The target is ribosomal protein S6 from Saccharomycetales, the budding yeasts, and the sequence used may cover only one domain of it. The binder is a nanobody (VHH) of 120 residues.

Target sequence: MLYEIVGIARAVGKETATKETIEVLKTIGKQIIDNRGVVRDIKSWGIRPLPKIMKKHGDSYLYGSFFYLKFDASPGVQSEISRILRVDRRMIRSTVVKLGGESLKNTM

Starting nanobody: QVQLQESGGGLVQAGGSLRLSCAASGSFIRVLFMGWYRQAPGKQRELVAHSFNGGGTVYADSVKGRFTISRDNAKNTVYLQMNSLKPEDTAVYYCNADAIMSGQKLTDYWGQGTQVTVSS

Structure prediction before any mutation:
Amino acid sequence: MLYEIVGIARAVGKETATKETIEVLKTIGKQIIDNRGVVRDIKSWGIRPLPKIMKKHGDSYLYGSFFYLKFDASPGVQSEISRILRVDRRMIRSTVVKLGGESLKNTM
Amino acid sequence: QVQLQESGGGLVQAGGSLRLSCAASGSFIRVLFMGWYRQAPGKQRELVAHSFNGGGTVYADSVKGRFTISRDNAKNTVYLQMNSLKPEDTAVYYCNADAIMSGQKLTDYWGQGTQVTVSS
């Protein structure tokens, strides 16, 4: 099944934020590939101000590092990716969209 | 087993350009992530740029607009075009690749590094 993820990683400093975003992408990319999935596309949209202050993992954030991931995987692998992103201290937010078929389902 | 071969480093005057290359080799390999890191004396290794096999690139802010990463998936090779070089870009540049060999897990590999020296 084909999925898209838009993620917002924390931005605690420009160089650190870029590094942490790549580390998160490598972690979930490894999970996809190791479980017979395919990574289709990965993009980073950079550090951007958030539309509102966001709280996660006991901290508040005014900026986030935005990334995009398109991949093929089983629903079980997608669920595990979502869980990993939810608990990862480097992540502020993630949204998953299932692509294809006659209709798209709402994420999260 | 995957081997990374770096080339293209050297001495260049400020404002000049260099092009780094890194080729990944091995039987039946598929390279998913390739990129460049650098380490100046007395400093920690830092990200320069990354390229993903499905497209997309990431750059450190210090090099955006001056450096361009590209890759040739057929050759499993990544390139770093470095323009408008500054003395602050002086470092050993390391190639990094995450690759799969036929049916194996995704594994992280590092090259031995190539020296880039930018004189003022």

The site spans a helical face of the target (Lys14, Thr18, Thr21, Ile22, Leu25, Lys26, Gly29, Lys30, Ile33 and Asp34), the loop residue Arg36, and a strand running from Val39 to Ser44. It mixes hydrophobic side chains with charged ones, most of them positive. Numbering is sequential along each chain and follows no antibody scheme.

All structures and outcomes here are computed, and none has been measured in an assay. Every mutation is in the nanobody, and each design is built on and compared with the running best, which is initially the starting sequence.

In the Gln104Asn variant, predicted recognition of the target is improved over the running best. The glutamine, in CDR3, has no lasting contact with the target, whereas the shorter asparagine rests against target Arg36. Framework Asp61 also gains a salt bridge to target Lys14, so the benefit may not be wholly local. The mutation is carried forward.

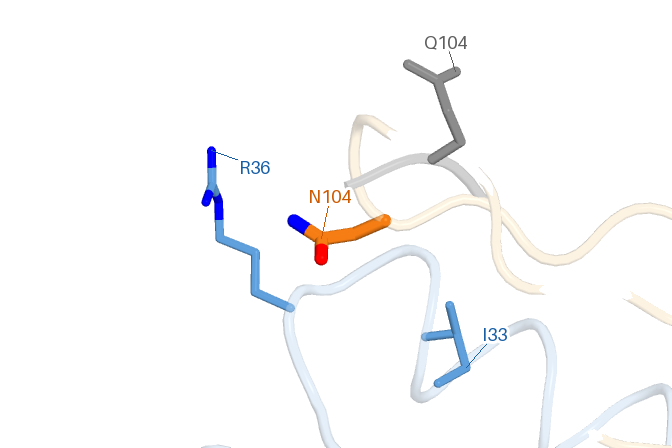
Gln104Asn near target Ile33 and Arg36, with the old binder laid onto the new pose; in the close-ups, old side chains are gray, new ones orange and target residues blue. Each close-up shows one of several predicted models, with close polar atoms joined by dashes; the text follows the consensus of the predictions, so the two can differ.

Our model estimates that Lys105Arg leaves binding about the same. This CDR3 lysine only grazes target Ile33 and Asp34. Arginine lies more fully against Asp34 but also brings its positive charge close to target Lys30, and the two effects may cancel. Lysine stays.

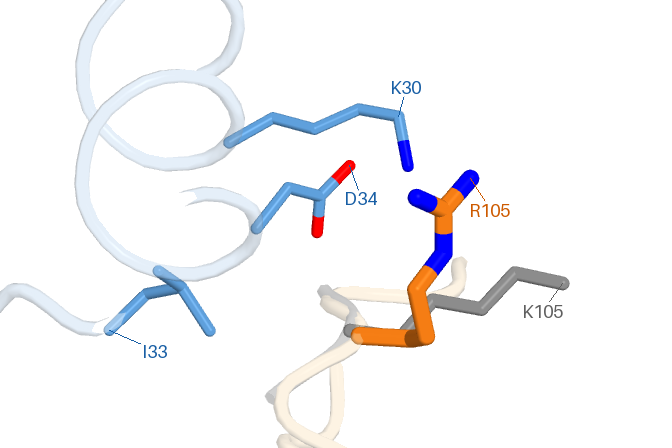
Lys105Arg with target Lys30, Ile33 and Asp34.

The Thr107Glu substitution is predicted to enhance affinity for the target. Neither residue makes a persistent contact from this CDR3 position, so the contacts do not explain the gain. An extra negative charge may suit the lysine-rich helix at longer range. Glu107 joins the running best.

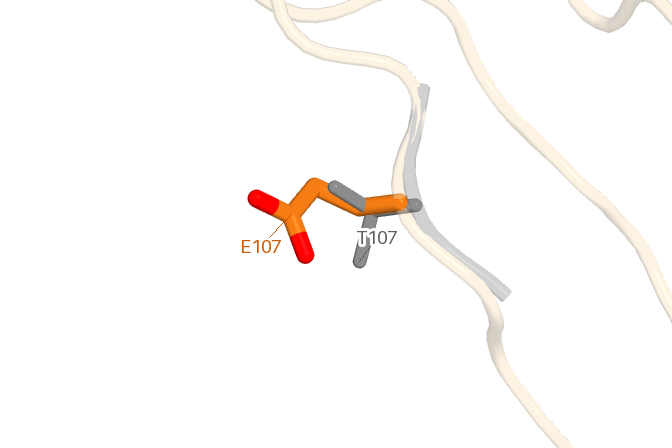
Thr107Glu, with no target residue near enough to be drawn.

The Ile100Phe variant is set against the running best, and its computed binding is far inferior. Ile100, in CDR3, makes a hydrophobic contact with target Ile33. With phenylalanine the complex cannot be placed reliably, so there are no new contacts to read. A broad, rigid ring may not fit where the branched aliphatic chain does. Isoleucine is retained.

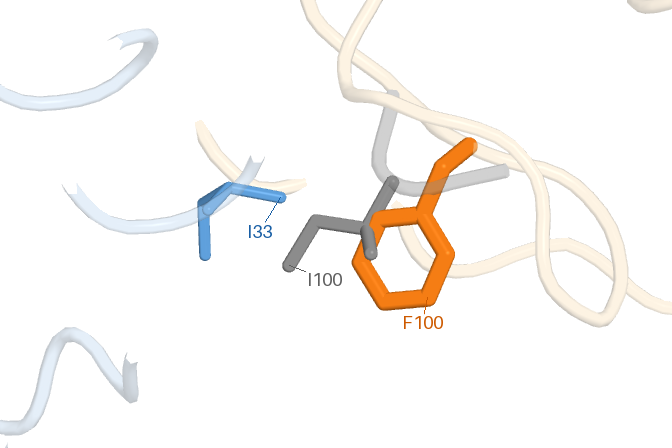
Ile100Phe near target Ile33, with the variant laid onto the earlier design's pose.

With Asp108Asn, modelled recognition is poorer than in the running best. In CDR3, Asp108 forms a salt bridge with target Lys26, while asparagine only brushes that lysine. The two side chains are nearly the same size and shape, which points to the lost negative charge as the cause. The mutation is dropped.

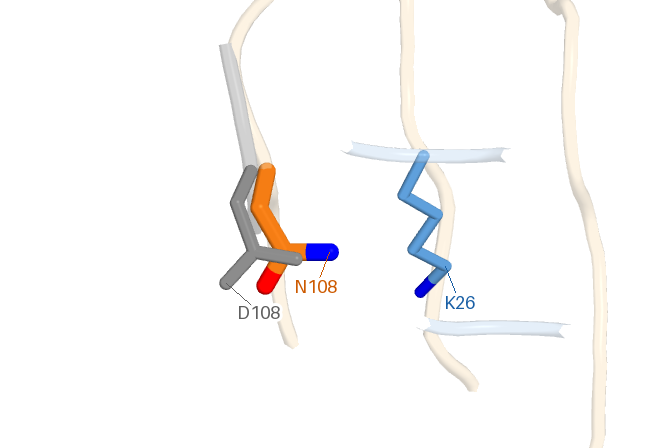
Asp108Asn with target Lys26.

The model estimates that Gly56Ser boosts binding. Glycine at this CDR2 position makes only glancing contact with target Ile42. Serine sits against target Lys43 and hydrogen-bonds to the backbone of target Ser44. A small hydroxyl side chain seems well suited to the polar backbone groups along this strand. Ser56 is carried forward.

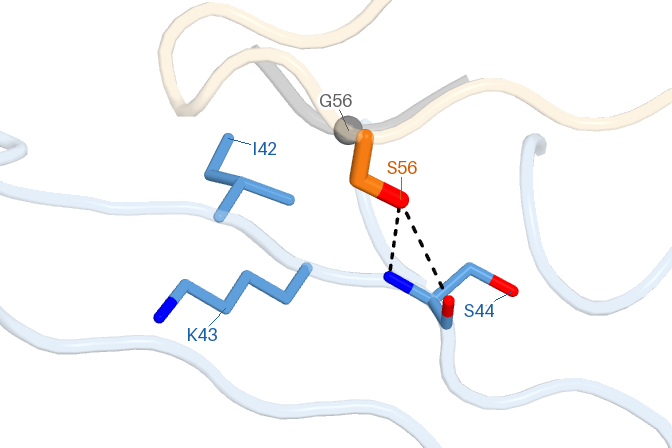
Gly56Ser with target Ile42, Lys43 and Ser44.

The Phe33Tyr substitution sharply reduces predicted affinity. Phe33, in CDR1, nestles among target Leu25, Lys26 and Ile42, where helix and strand meet. Tyrosine keeps the latter two but loses Leu25. Binder Lys105 moves onto target Asp34, while Leu32 leaves target Val39 and Asn104 leaves target Arg36. The added hydroxyl probably has no room or polar partner in this hydrophobic patch, and phenylalanine stays.

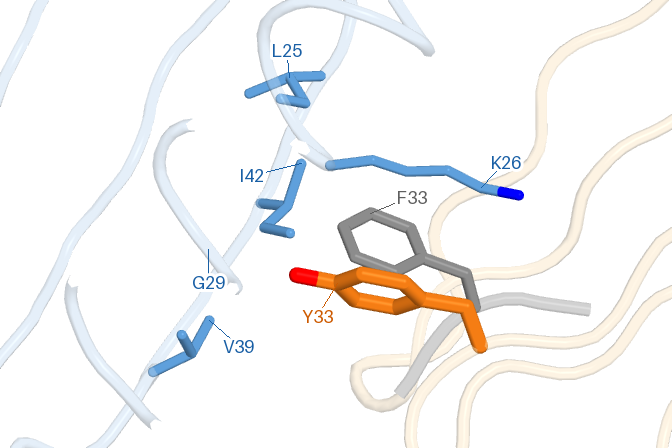
Phe33Tyr with target Leu25, Lys26, Gly29, Val39 and Ile42.

Set against the running best, the Arg30Lys variant is about equal in computed binding. The binder's Arg30, in CDR1, donates a hydrogen bond to the backbone of target Val39, and lysine finds no regular partner. That bond evidently adds little, perhaps because water can replace it. Arginine remains.

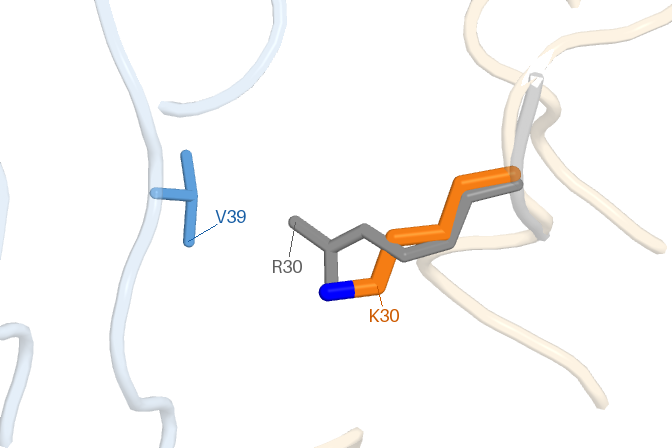
Arg30Lys with target Val39.

In the Leu106Ser variant, predicted recognition is much poorer. Leu106, in CDR3, lies against target Lys30 and Ile33 and makes backbone hydrogen bonds with Lys30 and Asp34. Serine keeps only the packing with Lys30, and the nanobody settles in a different position. New contacts appear, including a hydrogen bond from Ser56 to target Asp41, but Leu32, Phe33 and Ile100 lose target Val39, Ile42 and Ile33, respectively. Leucine's nonpolar bulk seems to hold the loop on the helix, and it is kept.

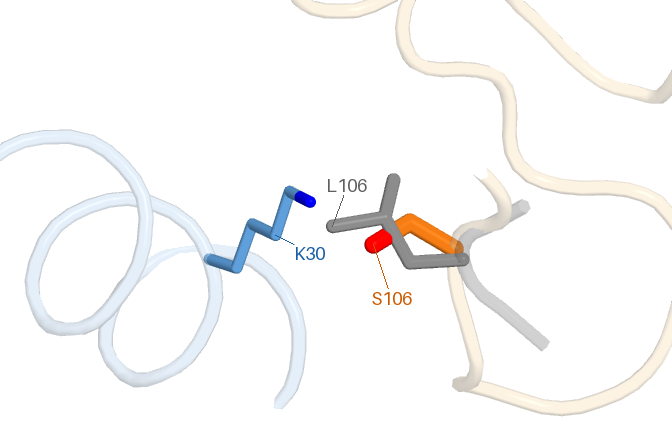
Leu106Ser near target Lys30, with the old binder laid onto the new pose.

The model estimates that Phe33Gln with Asn96Leu greatly diminishes binding. The pair removes both the ring that meets target Leu25, Lys26 and Ile42 and the CDR3 amide that hydrogen-bonds to Lys26. No dependable arrangement of the complex emerges. Either loss could be responsible, and this design cannot separate them. Neither mutation is kept.

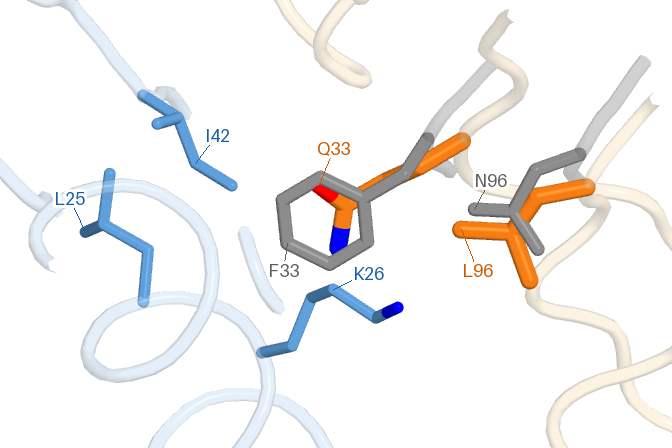
Phe33Gln and Asn96Leu with target Leu25, Lys26 and Ile42.

The Asp98Tyr substitution is expected to reduce affinity steeply. Asp98, in CDR3, lies against target Lys26 and forms a salt bridge with it. Tyrosine still touches the lysine and hydrogen-bonds to its backbone, but cannot pair with its charge. Binder Phe52 and Gly54 gain contacts along the target strand, while Val58 and Asn104 lose target Ile22 and Arg36, and Leu106 loses its bond to Asp34. The lost charge and the added bulk probably both count. Aspartate stays.

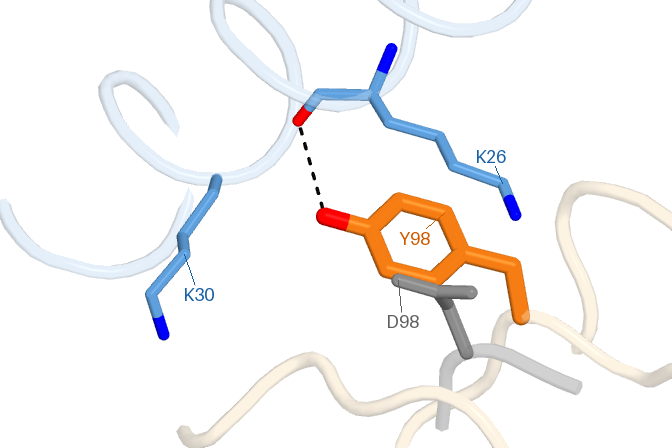
Asp98Tyr with target Lys26 and Lys30.

When His50Val is set against the running best, its modelled binding is far inferior. His50, in CDR2, presses against target Ile22, and with valine the docking becomes uncertain. Valine is more hydrophobic but shorter, so reach or ring shape may matter more here than hydrophobicity alone. Histidine is retained.

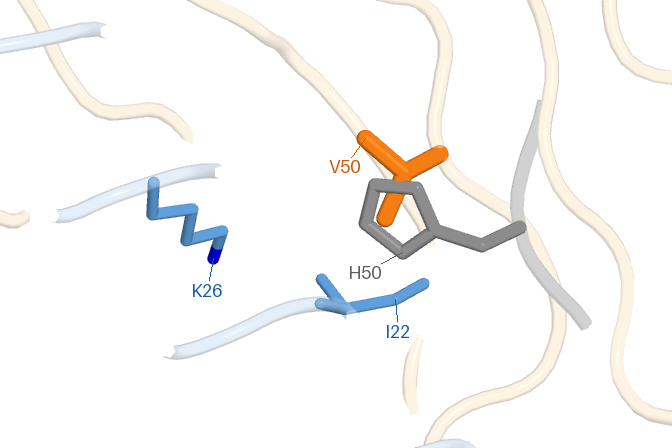
His50Val with target Ile22 and Lys26.

For Asn96Arg, predicted recognition falls well below that of the running best. Asn96 accepts a hydrogen bond from target Lys26, and the arginine variant yields no trustworthy complex. A long, positive side chain would be expected to crowd and repel that lysine. Like the leucine tried earlier, it also lacks a side-chain acceptor for the bond. Asparagine stays.

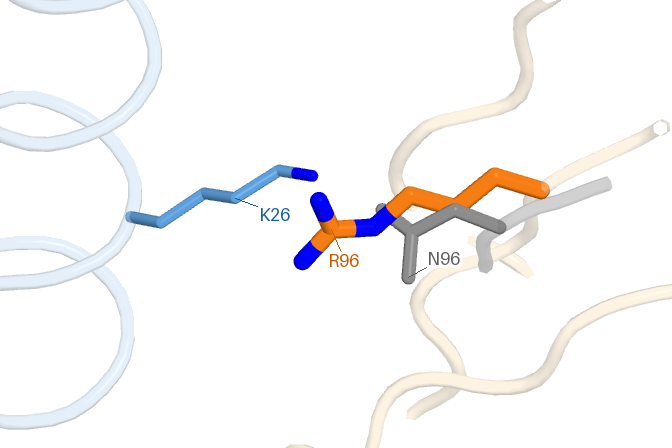
Asn96Arg with target Lys26.

Our model estimates that Lys105His makes little difference to binding. Histidine skims target Ile33 and Asp34 just as lysine does, which suggests that the position lies at the rim of the interface and bears little load. The running best is unchanged.

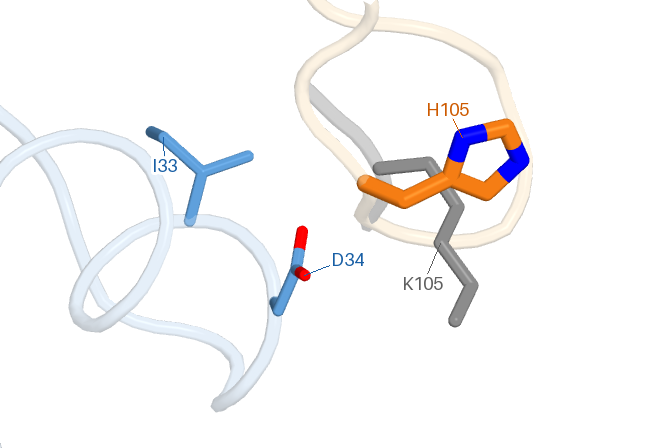
Lys105His with target Ile33 and Asp34.

The Ser56Leu and Tyr59Leu substitutions together greatly reduce predicted affinity. Leu56 contacts target Ile42 and Lys43 but gives up serine's hydrogen bond to the Ser44 backbone. Leu59, also in CDR2, loses tyrosine's faint contact with target Thr18. Lys105 gains target Asp34, but Phe52 and Asn104 lose target Ile22 and Arg36, and the salt bridge from Asp108 to target Lys26 breaks. The damage cannot be assigned to either mutation, and both are dropped.

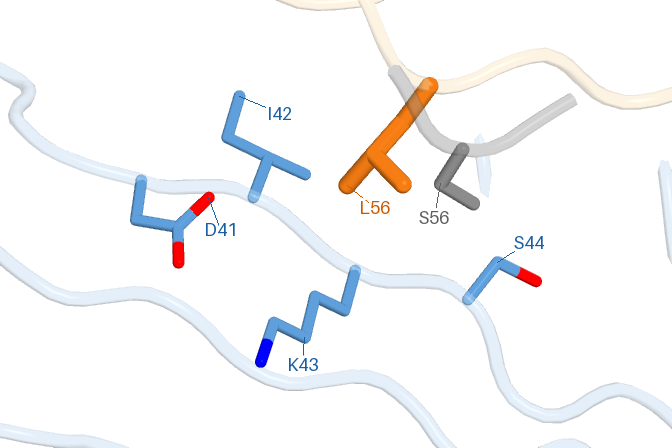
Ser56Leu with target Asp41, Ile42, Lys43 and Ser44.

Compared with the running best, the Leu106Asp variant is far inferior in computed binding. Aspartate might seem a natural partner for target Lys30, yet it scarcely reaches that residue, and leucine's backbone bonds and contact with target Ile33 disappear. The nanobody moves: Phe33 trades target Ile42 for Gly29, Lys30 and Ile33, and Leu32 leaves target Val39. As with serine, a small polar group appears unable to replace the hydrophobic anchor. Leucine remains.

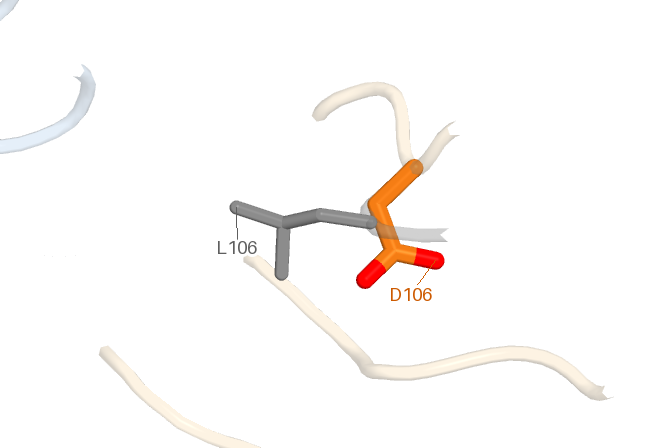
Leu106Asp, with the old binder laid onto the new pose and no target residue near enough to be drawn.

In the variant with Ser56Tyr and Asp108Glu, modelled recognition is much poorer. Tyr56 still bonds to the backbone of target Ser44 but leaves Lys43, and Glu108 preserves the salt bridge to target Lys26. Glu107 gains a salt bridge to target Lys30, among other new contacts, while Leu32, Val58 and Asn104 lose target Val39, Ile22 and Arg36, respectively. The large ring may displace the binder, although neither mutation is tested alone. The pair is not kept.

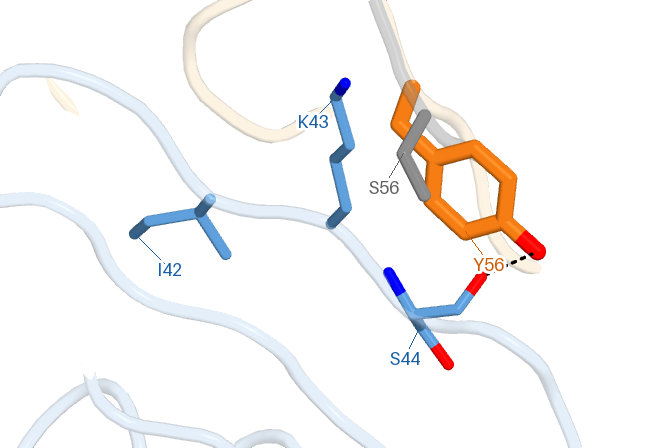
Ser56Tyr with target Ile42, Lys43 and Ser44.

The model estimates that Lys105Arg, now on a background containing Glu107 and Ser56, again leaves binding essentially unchanged. Arginine, like lysine, only just reaches target Ile33 and Asp34. Phe52 loses its contact with target Ile22 at no evident cost. Lysine stays.

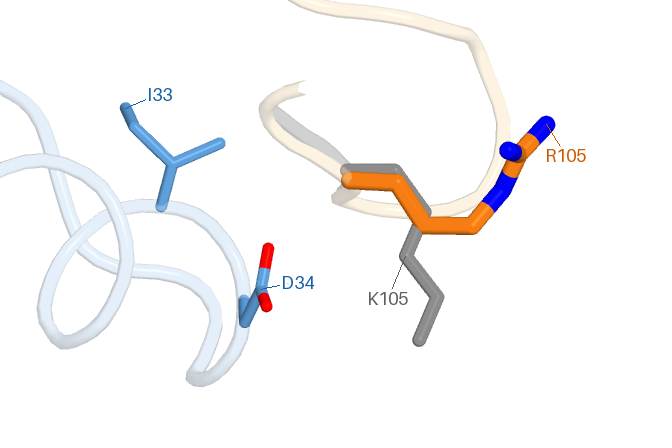
Lys105Arg with target Ile33 and Asp34.

The Phe52Tyr and Asp108Glu substitutions together are predicted to enhance affinity. Phe52, in CDR2, touches target Ile22, Leu25 and Ile42. Tyrosine keeps Leu25 and Ile42 and exchanges Ile22 for Ser44, where a more polar setting may accommodate its hydroxyl. Glu108 maintains the salt bridge to target Lys26. Neither mutation can be credited separately, and both are carried forward.

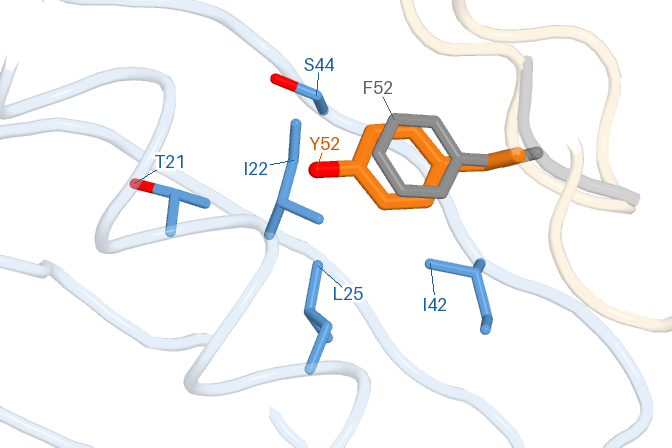
Phe52Tyr with target Thr21, Ile22, Leu25, Ile42 and Ser44.

The best design overall carries Phe52Tyr, Gly56Ser, Gln104Asn, Thr107Glu and Asp108Glu. Its predicted binding is far better than that of the starting nanobody, and its interface is modelled with confidence.

Final sequence: QVQLQESGGGLVQAGGSLRLSCAASGSFIRVLFMGWYRQAPGKQRELVAHSYNGGSTVYADSVKGRFTISRDNAKNTVYLQMNSLKPEDTAVYYCNADAIMSGNKLEEYWGQGTQVTVSS

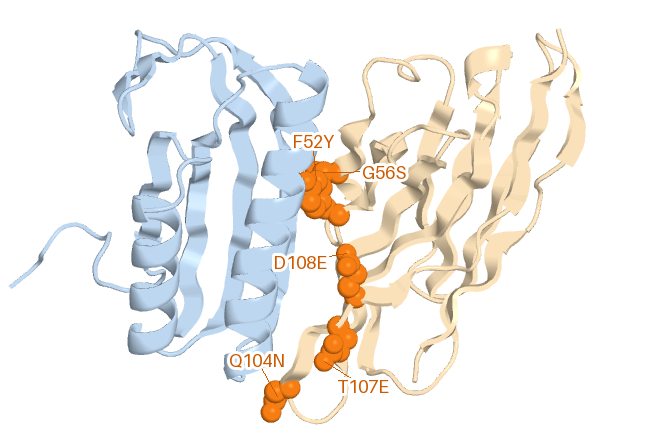
The whole final complex, with the target in pale blue, the binder in pale orange and side chains that differ from the start as orange spheres.

The predictions favor a binder that surrounds target Lys26 with oxygen-bearing partners: an asparagine at 96, an aspartate at 98 and an acidic residue at 108. They also favor well-fitted packing, with Phe33 and an aromatic residue at 52 over target Leu25 and Ile42, His50 against target Ile22, and the aliphatic Ile100 and Leu106 against target Ile33. Toward the edges, they prefer a small hydrogen-bonding serine at 56 beside the target strand, asparagine at 104 beside target Arg36, and glutamate at 107, which has no direct partner. Binder positions 30 and 105 tolerate the similar residues tried.

The changes to avoid, by the same predictions, are removing negative charge or adding positive charge next to target Lys26, adding a hydroxyl to Phe33, enlarging Ile100 to a ring, shortening His50, and replacing Leu106 with a small polar residue. Bulky residues at 56 are also suspect, though they appear only alongside other mutations.